Scientist: How does a nanobody grip a surface where aromatic rings, which favor burial, lie beside lysine and arginine side chains, which favor water or an opposite charge? That is the problem at this site on molybdopterin converting factor subunit 1 from an Alphaproteobacteria bacterium.

The target sequence is MKVKYFAWLRQKVGTSEEDVSPPSDVATVQDLVTWLSAQSARHADAFSEAKVFGAAIDKKVATFATPIAGASEVAFFPPFTGG

The starting nanobody is EVQLAESGGGLVEPGGSLRLSCAASGRILKIPLLGWGRQAPGKQRELVATIDDESEWVYVDSVKGRFTISRDNAKNTVYLQMNSLKPEDTAVYYCNAVQLDRSGRPVSSWGQGTQVTVSS

Structure prediction before any mutation:
Amino acid sequence: MKVKYFAWLRQKVGTSEEDVSPPSDVATVQDLVTWLSAQSARHADAFSEAKVFGAAIDKKVATFATPIAGASEVAFFPPFTGG
Amino acid sequence: EVQLAESGGGLVEPGGSLRLSCAASGRILKIPLLGWGRQAPGKQRELVATIDDESEWVYVDSVKGRFTISRDNAKNTVYLQMNSLKPEDTAVYYCNAVQLDRSGRPVSSWGQGTQVTVSS
Repeated sequence: MKVKYFAWLRQKVGTSEEDVSPPSDVATVQDLVTWLSAQSARHADAFSEAKVFGAAIDKKVATFATPIAGASEVAFFPPFTGG
Repeated sequence: EVQLAESGGGLVEPGGSLRLSCAASGRILKIPLLGWGRQAPGKQRELVATIDDESEWVYVDSVKGRFTISRDNAKNTVYLQMNSLKPEDTAVYYCNAVQLDRSGRPVSSWGQGTQVTVSS
């Protein structure tokens, strides 16, 4: 699957997109965030500093509980609302 | 200190179209994330669409295929083309800008809002 990073998340991770093959136990958006955070210090820093961010599956806004099975892309973007 | 000015709201019949515009001005000229939210009476403000400084975008499911977000970076302006409007799209539409402060923390700015009413 493809992972995309919007705005300054791109700069913190060091790429605008990447192809990943998460293990089968990565089932939800939250599991994907946890797994990506373990891939490098840059990933961990990007997700930790944002503290709150949005996610989308195939361009559609999703929650962190949303399953990722069958998704072509998951995108992460800075929070829509303040805080 | 970003100042946001929305325009383009109004009253339309179901199936109609509106184009919202929002000009961003202030000290910071390059805004990493622009977007639109809406708040219907008695509901919380919800995300409609957002677009980053490289024109990557996402939408909430209820507007997919009907709304198009775009931006003009030279003018620091974000647009929302709304087609096939439905009564449930009735809300105050707010422009949003998100950027980092000196400490690297996100700072969000909102406009005053523009009313969109879809009614027969």

Colleague: Every structure and binding effect we discuss is computed, and none is measured. Numbering runs sequentially along each chain, without an antibody scheme. Each mutant is compared with the parent, meaning the best design so far.

Scientist: What does P32I do to the nanobody?

Colleague: It is predicted to weaken binding greatly. The parent's Pro32, in CDR1, rests against the target's Trp8, whereas the mutant cannot be placed reliably on the target. Isoleucine is also hydrophobic, so its branched bulk or the loss of proline's backbone constraint may be the difficulty.

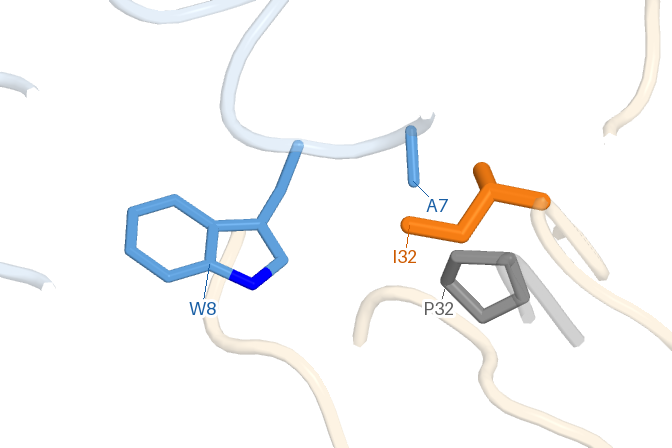
P32I near target Ala7 and Trp8, with the old side chain gray, the new one orange and target residues blue. Only one of the repeated predictions is pictured each time, with dashes for its possible hydrogen bonds; the text counts only contacts that most of the models share.

Scientist: And L33K/D52R/L100V/S108I?

Colleague: That mutant is a far poorer predicted binder, with no dependable binding geometry. In CDR2, Asp52 normally forms a salt bridge with target Arg10 and a hydrogen bond to the backbone of target Ala7. Arginine there would face a like charge, while binder Lys33 would bring charge to a nonpolar contact with target Pro78. Neither can be blamed separately from the CDR3 mutations.

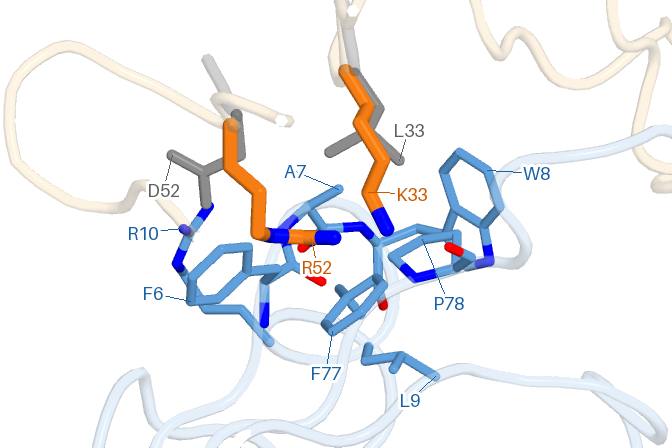
D52R and L33K, overlaid on the parent's pose, near target Phe6, Arg10 and Pro78.

Scientist: How does P32D/L33F/E54N fare?

Colleague: It is computed to be strongly unfavorable, and its placement is uncertain. It puts an acid where the binder meets target Trp8, enlarges the side chain against target Pro78, and removes the charge through which binder Glu54 pairs with target Arg10. Any of these could contribute.

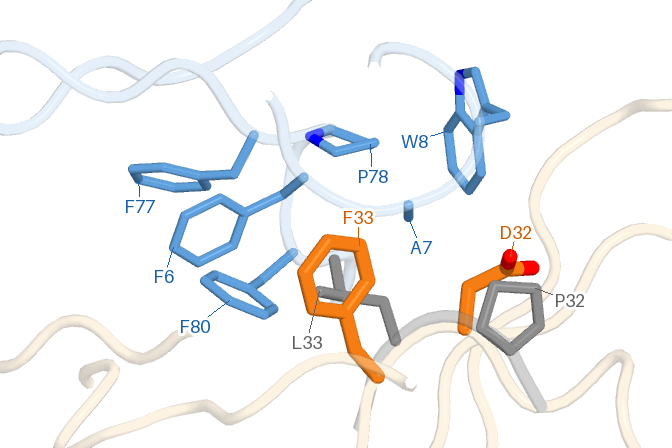
L33F and P32D near target Trp8, Phe77 and Pro78.

Scientist: What about E56Y/V58Q/L100T/P106V?

Colleague: This mutant is predicted to bind much worse, and no trustworthy complex emerges. The parent's Glu56 bridges target Lys4 and Lys59, which tyrosine cannot do by charge. Glutamine makes binder position 58 polar beside target Phe6 and Phe77, and the CDR3 mutations alter residues lying against target Trp8. The possible costs are inseparable.

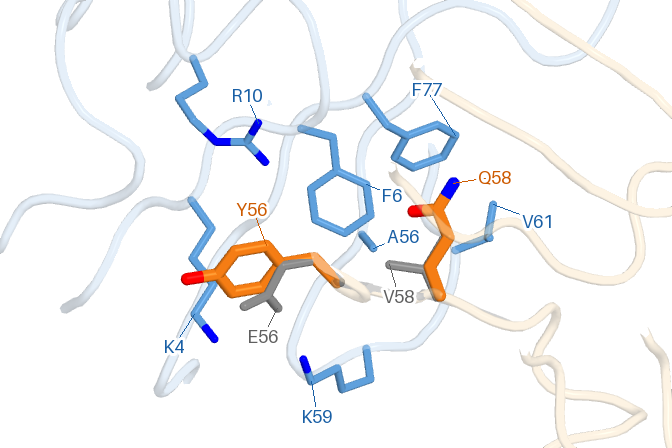
V58Q and E56Y, overlaid on the parent's pose, near target Lys4, Phe6, Lys59 and Phe77.

Scientist: What happens with S108D?

Colleague: It is predicted to be neutral, so the parent stays. In CDR3, Ser108 only grazes target Phe80 and Gly82, while aspartate contacts and hydrogen-bonds to target Thr81. That bond may merely repay the cost of drawing a carboxylate away from water.

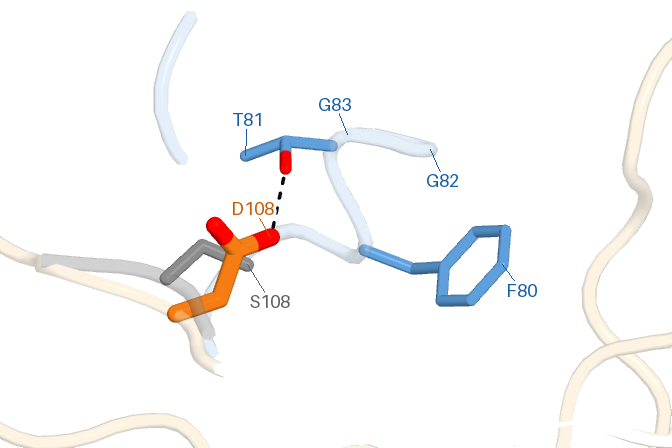
S108D near target Phe80, Thr81, Gly82 and Gly83.

Scientist: And V58L?

Colleague: The mutation is predicted to be severely deleterious. Val58, in CDR2, nestles among target Phe6, Ala56, Lys59 and Phe77, but the leucine mutant has no reliable docking arrangement. Both side chains are hydrophobic, so I infer that leucine's longer reach or different branching fits poorly.

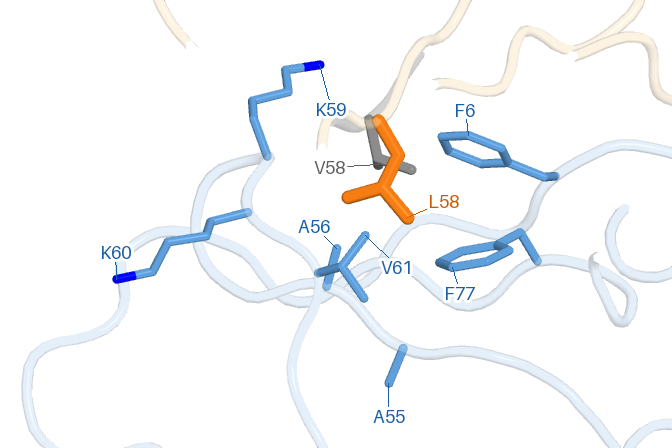
V58L, overlaid on the parent's pose, near target Phe6, Ala56, Lys59 and Phe77.

Scientist: What is the prediction for D53E/E56R/L100T?

Colleague: It is a much poorer predicted binder, without a credible bound position. Binder residue 53 keeps the charge it uses against target Arg10, but Arg56 would confront target Lys4 and Lys59 with another positive charge. Repulsion is plausible, although Thr100 also offers less nonpolar surface to target Trp8.

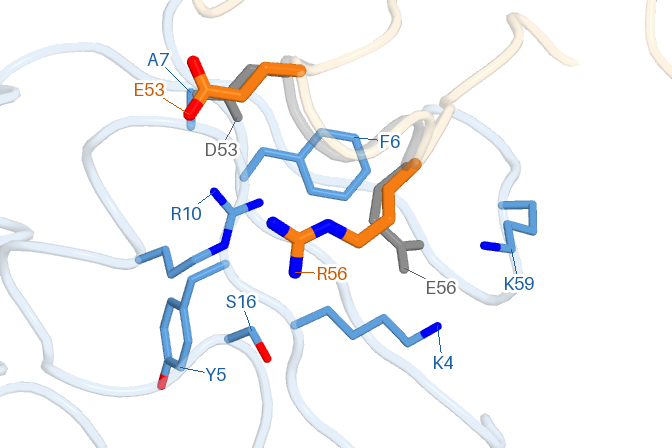
E56R and D53E, overlaid on the parent's pose, near target Lys4, Arg10 and Lys59.

Scientist: How about V58Y?

Colleague: Tyrosine is computed to be highly unfavorable, and the binding mode is unresolved. An aromatic ring might seem a natural partner for target Phe6 and Phe77, but together with the leucine result, this suggests limited room around the binder's Val58.

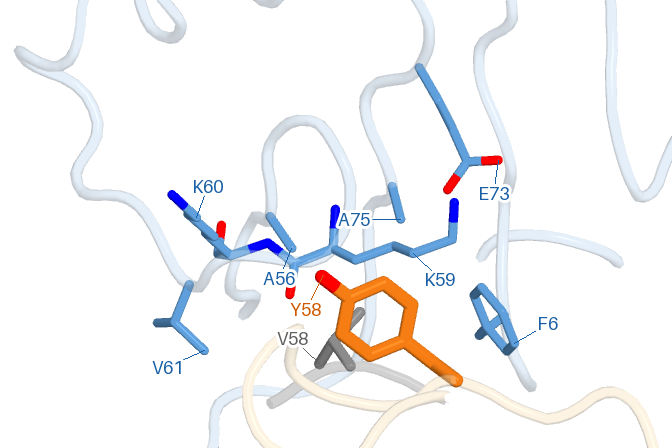
V58Y near target Phe6, Ala56, Lys59 and Val61.

Scientist: What comes of Y59F/N96K/L100F?

Colleague: The mutant is predicted to bind worse. Binder Phe59 retains the backbone hydrogen bonds to target Lys59 and Val61, which need no tyrosine hydroxyl, and binder Phe100 still meets target Trp8. Lys96 turns the binder's faint touch on target Phe80 into fuller contact and bonds to the target's Thr81 backbone. These contacts do not explain the decline.

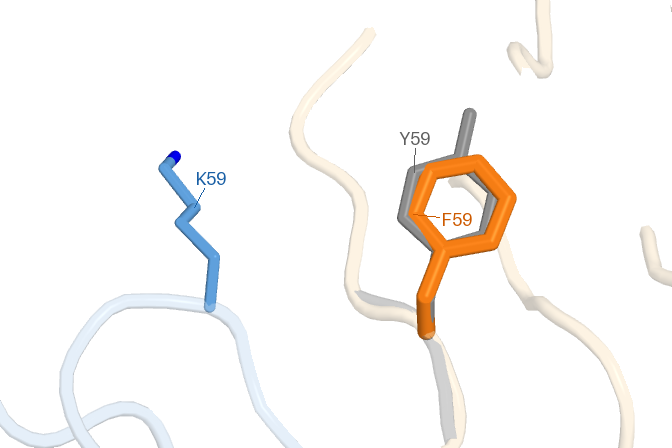
Y59F beside target Lys59.

Scientist: And T50V/D52P/L100S/S108P?

Colleague: That combination is predicted to weaken binding sharply, leaving no well-defined complex. Proline at binder position 52 cannot reproduce aspartate's salt bridge to target Arg10, and Ser100 offers target Trp8 little hydrophobic surface. The new prolines could also distort their loops, so the cause remains open.

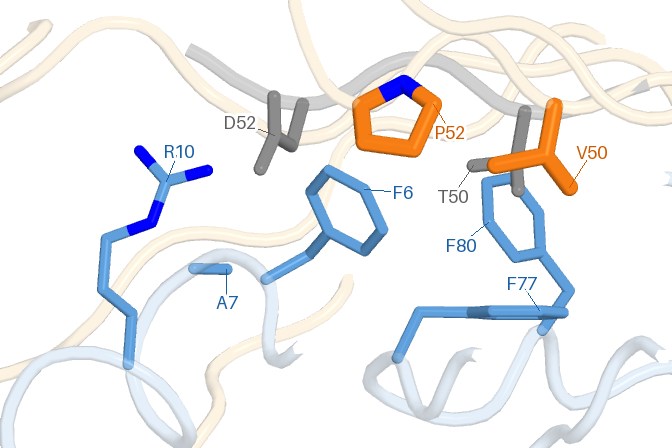
D52P and T50V near target Phe6, Ala7, Arg10 and Phe77.

Scientist: What does W57Y/V58A/V98N give?

Colleague: It is a better predicted binder and becomes the parent. In CDR3, Val98 only lay against target Trp8, whereas Asn98 hydrogen-bonds to that residue and to the backbone of target Pro79. In CDR2, Tyr57 preserves the contact with target Lys59, and Ala58 just brushes valine's former neighbors. Binder Lys64 gains contact with target Lys59 and Lys60, while binder Pro32 loses target Trp8. The new hydrogen bonds may help, but no mutation is isolated.

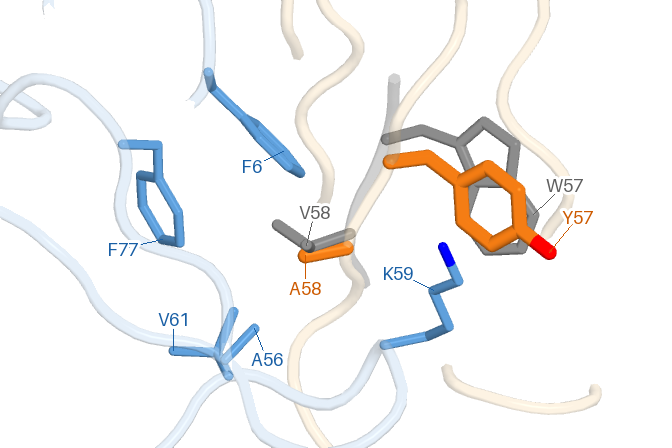
V58A and W57Y near target Phe6, Ala56, Lys59, Val61 and Phe77.

Scientist: From that parent, what about T50S/N96S/L100F?

Colleague: It is predicted to be very deleterious, and its orientation on the target is uncertain. The serines trim binder side chains that touch target Phe77 and Phe80, while phenylalanine adds bulk by target Trp8. Both mutants containing L100F have lost ground, but each carries other mutations.

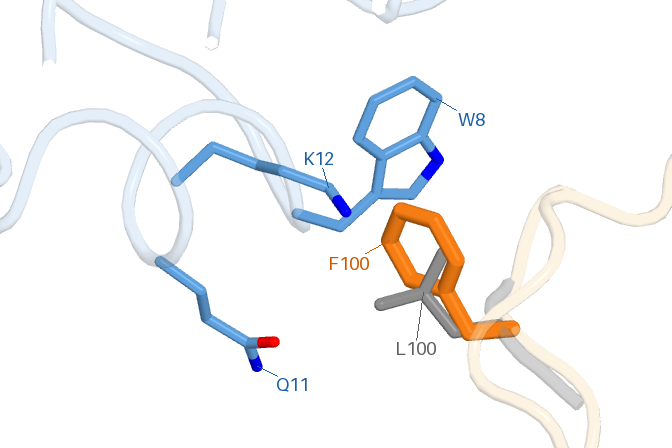
L100F, overlaid on the parent's pose, near target Trp8, Gln11 and Lys12.

Scientist: And S108D in this background?

Colleague: Predicted binding is essentially unchanged, and the mutation is not kept. Binder Ser108 now already bonds to the backbone of target Thr81, so aspartate trades one hydrogen bond to that residue for another. Added framework contacts, Arg45 with target Phe80 and Trp110 with target Gly83, bring no evident gain.

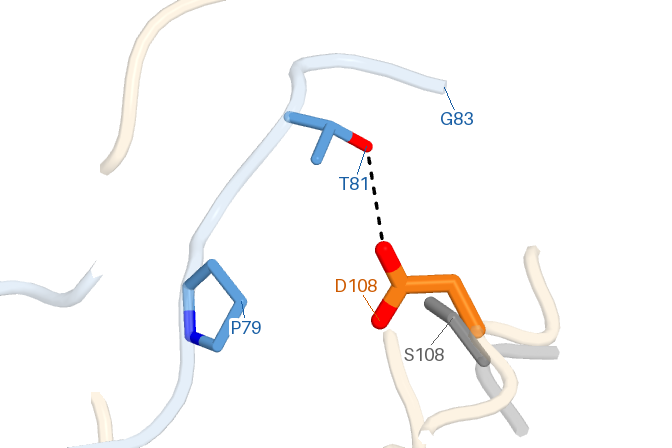
S108D near target Pro79, Thr81 and Gly83.

Scientist: How does A58I/L100M/P106L compare?

Colleague: It is computed to be unfavorable. Binder Ile58 restores closer contact with target Phe6, Ala56, Lys59 and Phe77, and binder Met100 and Leu106 both meet target Trp8. However, binder Thr50 loses target Phe77, and binder Asn98 loses its bond to the target's Pro79 backbone. The larger side chains may shift the interface enough to cost more than they add.

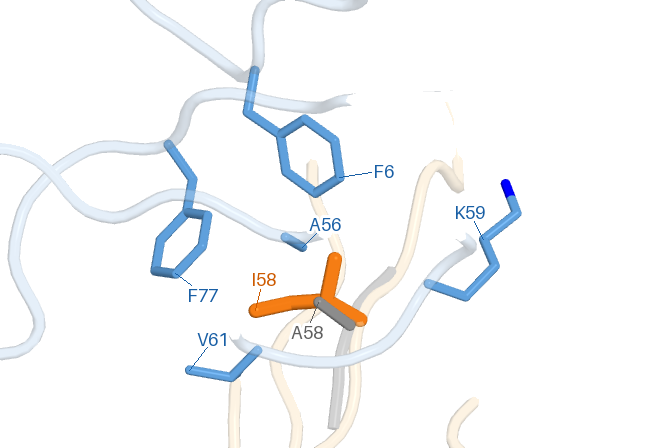
A58I near target Phe6, Ala56, Lys59, Val61 and Phe77.

Scientist: What about L29S/I31P/S55K/S108D?

Colleague: This mutant is predicted to strengthen binding and takes over as parent. In CDR1, Ile31 had no persistent target contact, whereas Pro31 sits against target Ala7, Trp8 and Gln11. Binder Asp108 adds a further bond to target Thr81, and binder Leu33 reaches target Phe77. Binder positions 29 and 55 lack steady contacts before and after. Since S108D alone is predicted to be neutral, Pro31 is an appealing explanation, though it is not tested separately.

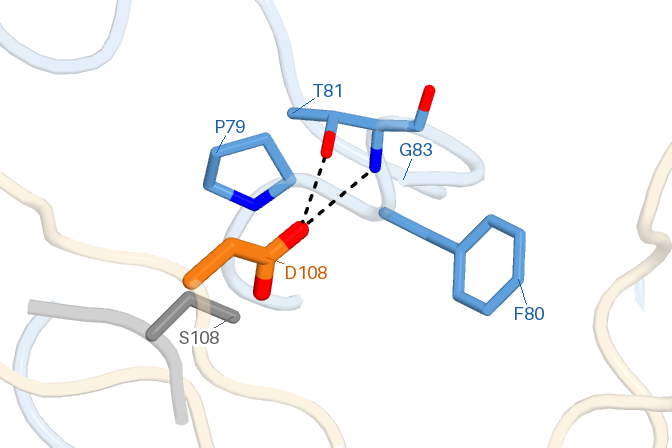
S108D near target Pro79, Phe80, Thr81 and Gly83.

Scientist: And P32S on that parent?

Colleague: It is predicted to be beneficial and is carried forward. Proline and serine alike only skim target Ala7, while binder Thr50 loses target Phe6 and binder Asp108 loses its bond to the target's Thr81 backbone. The contacts do not account for the gain. Perhaps a small, flexible residue suits the loop beside Pro31, although the contrast with P32I also involves a different parent.

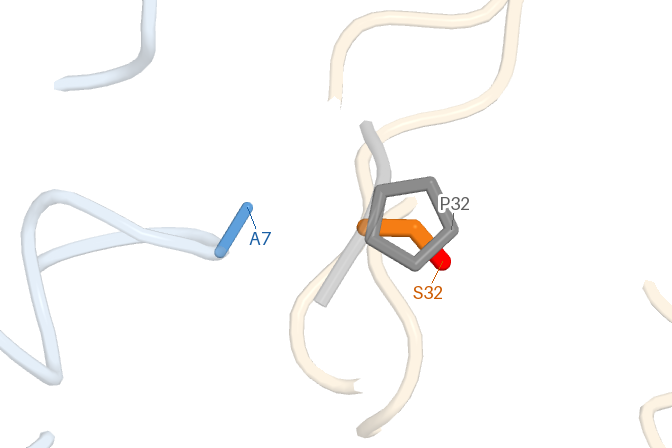
P32S beside target Ala7.

Scientist: What does P31K/T50V/D52W do?

Colleague: It is predicted to bind far worse. Binder Lys31 makes only glancing contact where proline fitted against target Ala7, Trp8 and Gln11, while binder Val50 keeps target Phe77. Binder Trp52 still touches the target but lacks aspartate's bond to the Ala7 backbone and salt bridge to Arg10. Binder Asp53 and Glu54 also lose interactions with target Arg10. Disruption of that acidic cluster is a likely contributor.

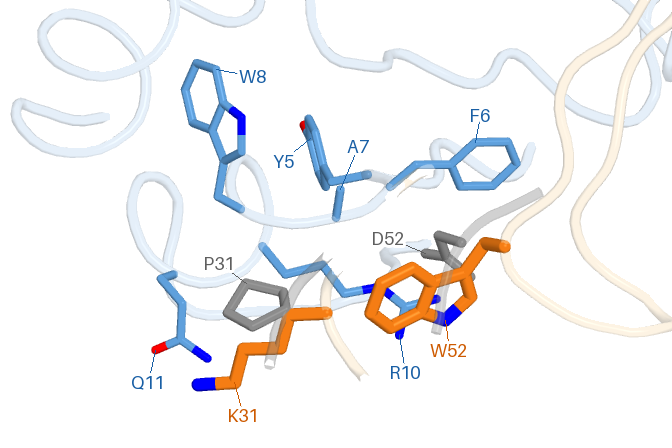
D52W and P31K near target Phe6, Ala7, Trp8, Arg10 and Gln11.

Scientist: Which design is best overall?

Colleague: The one carrying L29S/I31P/P32S/S55K/W57Y/V58A/V98N/S108D. It is a far better predicted binder than the start, and its interface is modelled with confidence.

Its sequence is EVQLAESGGGLVEPGGSLRLSCAASGRISKPSLLGWGRQAPGKQRELVATIDDEKEYAYVDSVKGRFTISRDNAKNTVYLQMNSLKPEDTAVYYCNANQLDRSGRPVDSWGQGTQVTVSS

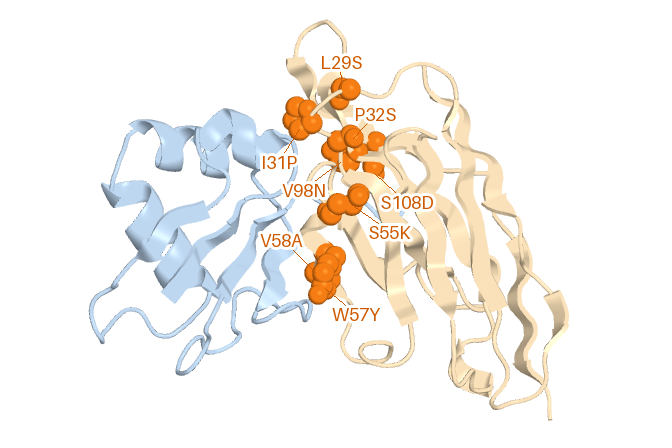
The final complex, with the target pale blue, the binder pale orange and side chains that differ from the start as orange spheres.

Scientist: So what does this target want from a binder?

Colleague: The predictions favor acids facing its basic residues: binder Asp52, Asp53 and Glu54 around target Arg10, Glu56 between target Lys4 and Lys59, and Asp61 against target Lys60. Binder position 59 pairs with the target through its backbone.

They also favor well-fitted cover for the target's rings. Binder Pro31, Leu100 and Pro106 surround target Trp8, with Asn98 supplying hydrogen bonds there and to the target's Pro79 backbone. Binder Leu33, Leu47 and Thr50 meet target Phe77, and framework Arg45, Leu47 and Trp110 cover target Phe80. Small residues suit binder positions 32 and 58, while serine and aspartate do about equally well at 108.

The predictions argue against leucine or tyrosine at binder position 58 and isoleucine at 32, at least in the starting background. They also discourage removing or reversing the CDR2 negative charges, though that evidence comes from combined mutations. Extra contact alone is not enough to improve predicted binding.